A binder to this site on the DUF4123 domain-containing protein from Pedobacter has to satisfy two kinds of chemistry at once. The target's helices expose aromatic and aliphatic side chains that favor burial, but among them lie arginines and a glutamate, which are costly to cover without polar partners. All structures and outcomes described here were computed, and however plausible, they remain untested by experiment.

Target sequence: MIKLHYIHEDGASALGFSAYLLLQENNGEPFMILRDDEILGELDMKGGCWKASGTSDLNRDFLQAVGQFIDAQAFSTLPAMLLSRWADDLEEVVVQSESDYLLVCKPARDFAFFERIFREFITGIIRGEGLFNFKVFDAGFERDFELNVEAKAVDRAYAGLEKWQV

Starting binder, an 87-residue minibinder: SSEFENKLSEEQKEILNKRLDQLERLYEKIEDESDDSENEDPEELMEAIVEMFNIVFQLLDENNSEDFDDFMEDFQDWIDEIAEFLQ

Predicted structure:
């Protein structure tokens, strides 16, 4: 289950914003949009676009903003990034929640070697803020490790060699 | 548009990915060779490799070619200095 807290900037609101809950029960299903435990509508990804699903009277601009918020979440891109970066090491990446990931390694790889690389370099791959949990298994599920990462926004692009000084 | 002119080519993306591979291997080589030593100099070098990895990965993720040529020159100088240090 994916659970997101979404804050929408809303000039008509007394506070200037409104808070929503976004829920996806299973991967590939529509997101339910809730406020105060009331289901307001659903949003589904079809043909590369977020579209209202089922009966909804929600504003189109609001639904577009929700879709953009979902697309900005790490779980939307991180599995493909991991499989691309470590194609020789990873067989599968499973999103268990908005912050929990299960990884399975390929059989012919040095699992201890991959653990050291993963622990050191994963923080540079994560795009987003918050807590991330990774549970990583070897191919036979005989060995595993778990890593909890707190990711923060990183905004420093290329700065040259000044940071490398021996 | 300027947006299309600024995107990384597939060749540029491949080069950046090869640099990420190189940095991972270099990190592991230094870590393995430093296991017998409590020397802090290897730790500073390993931190620099992680920082360079983060820079390369950021360039790849941003998909922006504006700094590619300048970065590649700086990266080559940087890796050459590390290779000299390790000899």
């Amino acid at each position: 289950m994916i659970k997101l807290h979404y804050i929408h900037e809303d000039g008509a609101s007394a506070l200037g914003f409104s808070a929503y809950l976004l829920l996806q029960e299973n991967n590939g299903e529509p997101f339910m949009i809730l406020r105060d435990d009331e289901i307001l509508g659903e949003l589904d990804m079809k043909g590369g676009c977020w579209k209202a699903s089922g009966t909804s009277d929600l504003n189109r601009d609001f639904l577009q903003a929700v879709g953009q918020f979902i697309d900005a979440q790490a779980f939307s891109t991180l599995p493909a990034m991991l499989l691309s970066r470590w194609a020789d090491d990873l067989e599968e990446v499973v999103v268990q929640s908005e912050s929990d990931y299960l990884l399975v390694c390929k059989p012919a790889r040095d699992f201890a070697f991959f653990e050291r690389i993963f622990r050191e370099f994963i923080t540079g791959i994560i795009r987003g803020e918050g807590l991330f949990n990774f549970k990583v298994f070897d191919a036979g599920f005989e060995r595993d490790f778990e890593l909890n990462v707190e990711a923060k926004a990183v905004d420093r692009a290329y700065a040259g060699l000044e940071k490398w000084q021996v | 548009s300027s947006e299309f002119e600024n995107k990384l080519s597939e060749e540029q993306k491949e080069i950046l990915n090869k640099r990420l591979d190189q940095l991972e291997r270099l990190y592991e080589k230094i870590e393995d060779e430093s296991d017998d030593s409590e020397n802090e100099d290897p730790e500073e070098l390993m931190e620099a490799i992680v920082e360079m990895f983060n820079i390369v990965f950021q360039l790849l993720d941003e998909n922006n070619s504006e700094d590619f040529d300048d970065f590649m020159e700086d990266f080559q100088d940087w890796i050459d200095e590390i290779a000299e240090f390790l000899q």

In the starting model, the binder's first helix ran past target Arg85, Arg116 and Glu120. Its second helix covered target Phe121 and Ile125, and its third reached target Tyr158 and Trp164. Each mutant was compared with its parent, the best design up to that point.

The first substitution, Asp21Tyr, replaced a first-helix carboxylate that formed a salt bridge with target Arg85. The mutant was predicted to bind far worse, and it could not be placed reliably on the target. Losing the charge and adding a bulky ring could both have contributed.

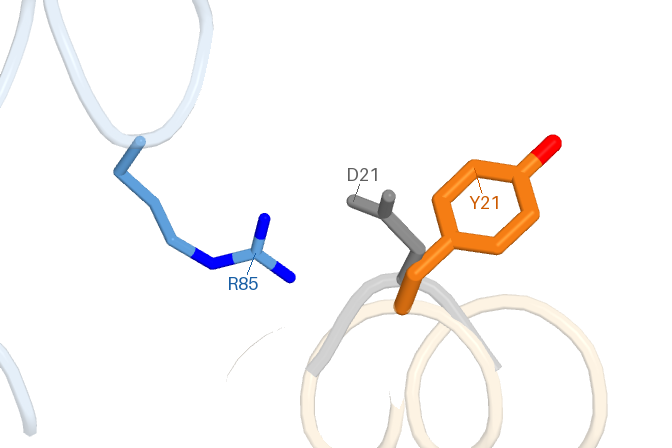
Asp21Tyr beside target Arg85, with the old side chain in gray, the new one in orange and target residues in blue. Here and below, any dashes link polar atoms that lie close in one sampled model; only those that persist from model to model count as bonds in the text.

Tyr27Phe removed the hydroxyl from a first-helix ring that lay against target Glu120 and Phe121 and hydrogen-bonded to the glutamate. This was expected to reduce affinity sharply. No dependable binding mode emerged, suggesting that the starting design relied on that hydrogen bond, since phenylalanine offers a carboxylate no comparable partner.

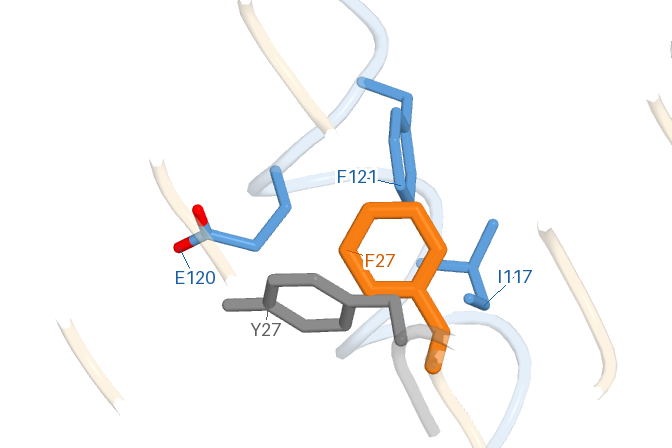
Tyr27Phe overlaid on the parent's pose, with target Ile117, Glu120 and Phe121.

Glu24Asn and Ile82Leu came together. In the first helix, Glu24 had paired with target Arg85, hydrogen-bonded to Trp86 and rested against Ile117 and Phe121, while the binder's Ile82, in the third helix, touched target Trp164. The pair made a much poorer predicted binder, with an uncertain position on the target. Asparagine lacks glutamate's charge and reach, making it the likelier cause, but the substitutions were not separated.

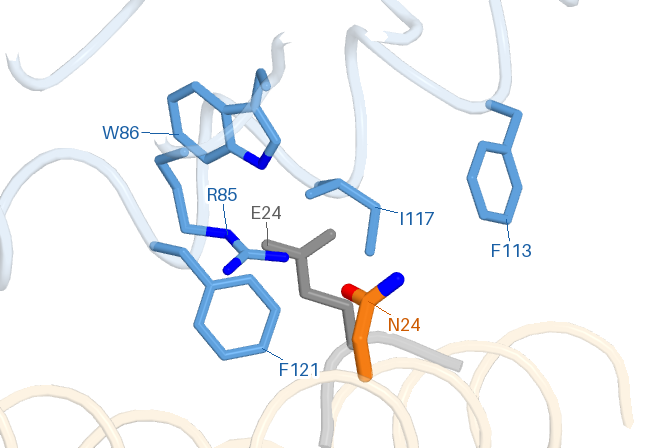
Glu24Asn overlaid on the parent's pose, with target Arg85, Trp86, Phe113, Ile117 and Phe121.

Asp21Glu lengthened the binder's salt-bridge partner for target Arg85 by one methylene. Predicted binding fell steeply. Glu21 only grazed the arginine, and binder Asn17 lost its hydrogen bonds to it, although binder Val50 gained contact with target Glu120. Taken with the tyrosine result, this suggested that position 21 needed a short side chain and that charge alone was insufficient.

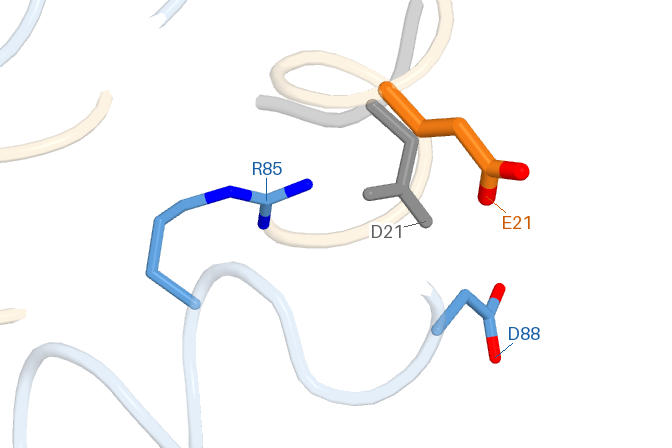
Asp21Glu with target Arg85 and Asp88.

The next mutant combined Glu31Asn, at a first-helix salt bridge to target Arg116, with Ala48Ser, where the second helix met target Trp164. It was predicted to bind worse. Asn31 hardly reached the arginine, Ser48 held no lasting contact, and binder Asp74 lost its hydrogen bond to target Tyr158. New contacts from binder Ile49 and Phe57 apparently did not compensate. Either the missing charge or the added polarity near the tryptophan could have been responsible.

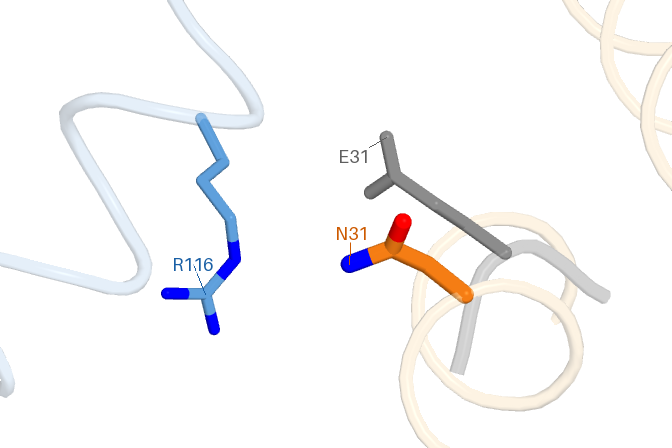
Glu31Asn with target Arg116.

Phe53Trp enlarged a second-helix ring that sat against target Arg85, Phe121 and Ile125. It was accompanied by Asp67Tyr, in a binder loop with no persistent target contact. Together they were predicted to boost binding, and this mutant became the parent. Trp53 kept the old contacts and extended to target Gly124, while Tyr67 stayed clear of the target and binder Asp61 lost its nonpolar contact with target Arg127. The broad indole probably made use of the room over the glycine, though a contribution from Tyr67 could not be excluded.

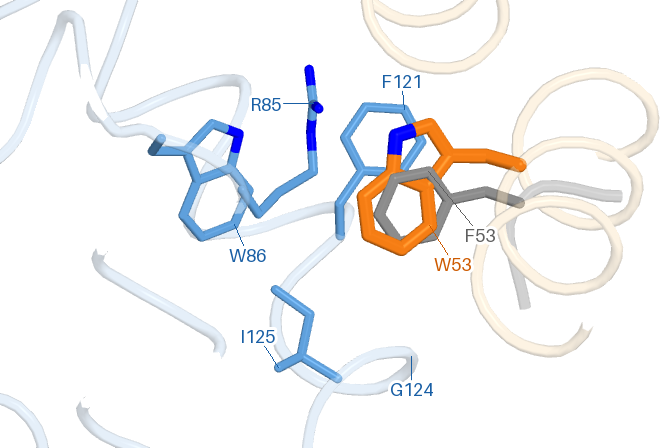
Phe53Trp with target Arg85, Trp86, Phe121, Gly124 and Ile125.

Tyr27Thr put a small alcohol in place of the binder's phenol, which still contacted target Glu120 and Phe121. Expected affinity dropped greatly, and the model settled on no trustworthy arrangement. Threonine has a hydroxyl, but probably holds it too near the backbone to reach the glutamate, and it cannot replace the ring's surface.

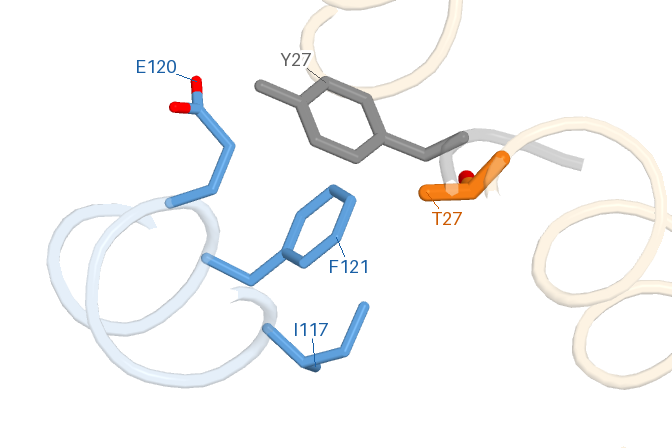
Tyr27Thr overlaid on the parent's pose, with target Ile117, Glu120 and Phe121.

Phe57His changed a second-helix ring that lay across target Met81, Ile125 and Arg127. The result was a far poorer predicted binder. His57 retained Ile125 and hydrogen-bonded to the backbone of target Gly124, but gave up Met81 and Arg127, and binder Asn17 lost its hydrogen bond to target Arg85. A smaller, more polar ring seemed a poor exchange for hydrophobic coverage here, even with a new hydrogen bond.

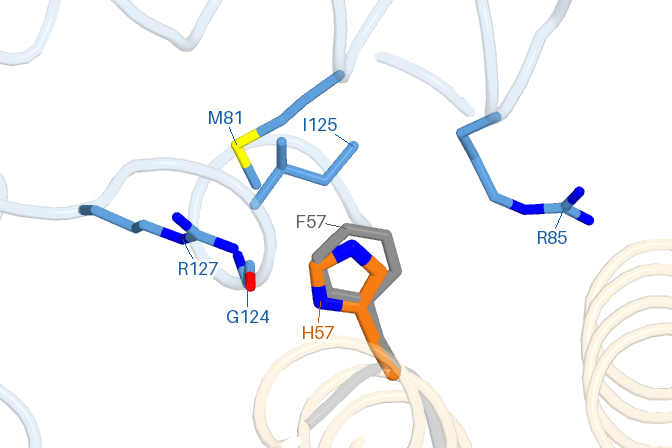
Phe57His with target Met81, Arg85, Gly124, Ile125 and Arg127.

Asp32Arg reversed the charge of a first-helix residue salt-bridged to target Arg116. Predicted binding was essentially unchanged, and the parent was kept. Arg32 made no sustained contact, while binder Phe71 picked up target Leu161. The original bridge was probably dispensable because the binder's Glu28 and Glu31 could serve the same arginine.

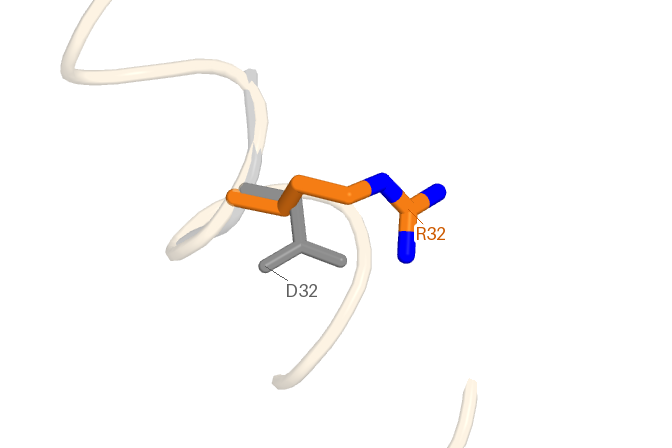
Asp32Arg with the parent binder overlaid on the mutant's pose, where no target residue is near enough to be drawn.

Ile55Val and Leu59Asn altered the second helix, where Ile55 contacted target Tyr158 and Trp164 and Leu59 just brushed Tyr158. The combination was predicted to diminish binding severely, and no credible complex was obtained. Both substitutions remove nonpolar surface, and asparagine is a poor helix former, so the damage may have involved the binder's own fold as well as the interface.

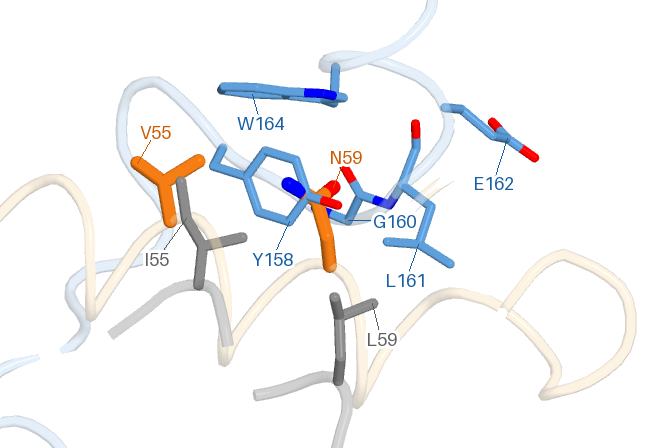
Ile55Val and Leu59Asn overlaid on the parent's pose, with target Tyr158, Gly160, Leu161, Glu162 and Trp164.

Glu28Val replaced a first-helix residue that, in this parent, touched target Phe113 and formed a salt bridge with Arg116. The substitution was expected to enhance affinity and was carried forward with Trp53 and Tyr67. Val28 nestled against target Phe113, Arg116 and Ile117, although binder Asn17 lost its hydrogen bond to target Arg85. A compact hydrocarbon probably suited this largely nonpolar patch better than a carboxylate, and binder Glu31 and Asp32 remained to balance Arg116.

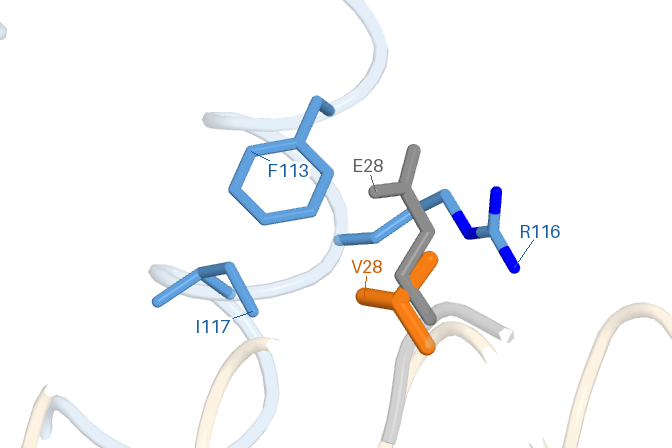
Glu28Val with target Phe113, Arg116 and Ile117.

Tyr27Phe was then paired with Gln58Asp. The binder's tyrosine still hydrogen-bonded to target Glu120 and touched Phe121, while Gln58, in the second helix, hydrogen-bonded to the backbone of target Asp155. This mutant was predicted to bind about as well as the parent and was not adopted. Phe27 kept the ring contacts without the hydrogen bond, and Asp58 formed salt bridges with target Arg127 and Arg156. The hydroxyl was therefore not always essential. Either the new bridges or the substitutions already in the parent may have cushioned its loss.

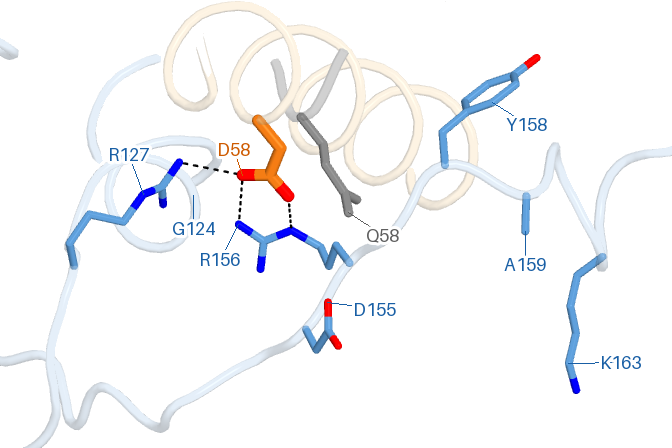
Gln58Asp with target Gly124, Arg127, Asp155, Arg156, Tyr158, Ala159 and Lys163.

Asp77Phe placed a ring at a third-helix position that had no regular contact with the target. Expected affinity stayed about level, so the parent stood. Phe77 reached target Val166, but contact with this last residue of the chain may have been too peripheral to matter.

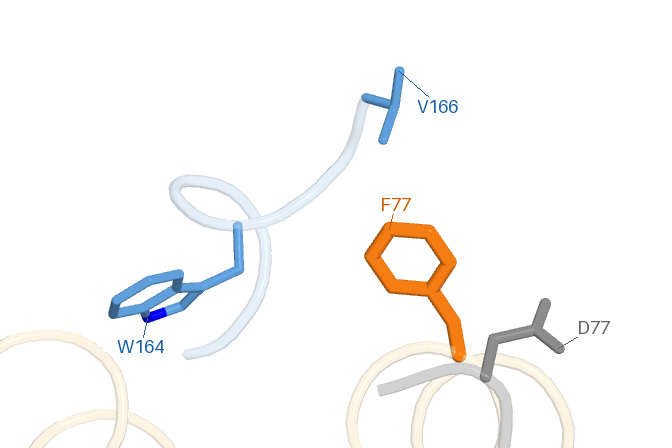
Asp77Phe with target Trp164 and Val166.

Glu24Ile exchanged the binder carboxylate that engaged target Arg85 and Trp86 for a hydrocarbon, at a position also touching target Ile117 and Phe121. The mutant was a poorer predicted binder. Ile24 preserved the nonpolar contacts but neither polar one. Binder Val28 slipped off target Arg116 and Ile117, and Trp53 off Gly124, although binder Asn17 regained its hydrogen bond to Arg85. Glutamate appeared to do double duty here, covering nonpolar surface with its methylenes while its tip met polar partners.

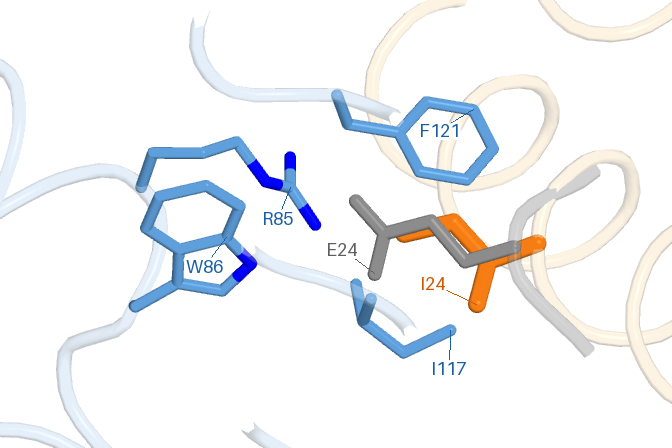
Glu24Ile with target Arg85, Trp86, Ile117 and Phe121.

Gln58Asp was also combined with Asp61Glu, changing the second-helix residues that bonded to the backbone of target Asp155 and the side chain of target Arg127, respectively. There was no appreciable change in predicted binding, and the parent was retained. Asp58 again bridged to target Arg127 and Arg156, while Glu61 left Arg127 and lay against target Met81. The new ion pairs may simply have made up for the polar contacts surrendered.

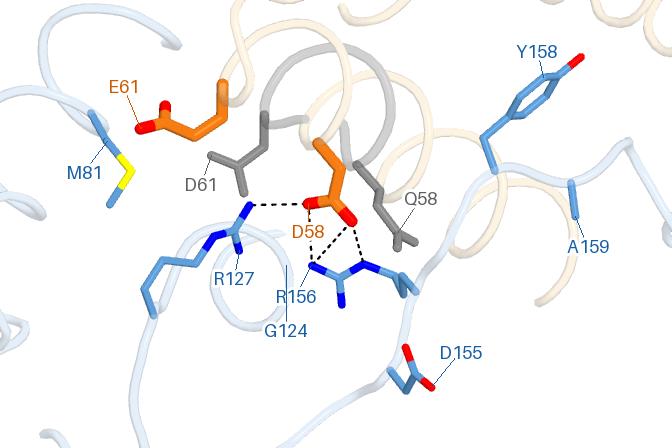
Gln58Asp and Asp61Glu with target Met81, Gly124, Arg127, Asp155, Arg156, Tyr158 and Ala159.

The best design overall carried Glu28Val, Phe53Trp and Asp67Tyr. It was predicted to bind better than the starting design, through a confidently modelled interface built from its first two helices.

Final binder: SSEFENKLSEEQKEILNKRLDQLERLYVKIEDESDDSENEDPEELMEAIVEMWNIVFQLLDENNSEYFDDFMEDFQDWIDEIAEFLQ

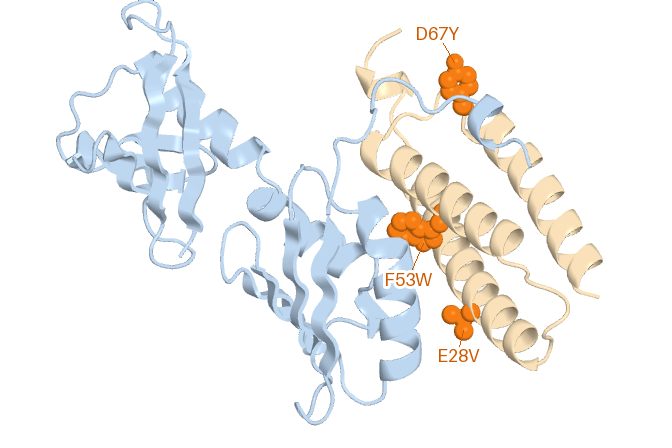
The whole final complex, with the target in pale blue, the binder in pale orange and the side chains that differ from the start as orange spheres.

The predictions favored a binder that covers the target's nonpolar patches while placing acids precisely at Arg85. On the first helix, that meant a short aspartate at 21 and a glutamate at 24, which also reaches target Trp86. Position 27 called for an aromatic ring against target Glu120 and Phe121, most safely tyrosine, and position 28 for a compact hydrophobe against target Phe113 and Ile117. On the second helix, large aromatics were favored over target Ile125: phenylalanine at 57 and tryptophan at 53, though the latter was only tried alongside Tyr67.

The models argued against lengthening Asp21, removing the charge at 24, shrinking the ring at 27 or making the ring at 57 polar. Evidence from paired substitutions also supported keeping binder Glu31 and Ala48, and leaving Ile55 and Leu59 hydrophobic. Binder positions 32, 58, 61 and 77 looked more tolerant, but the changes tried there brought no clear predicted gain.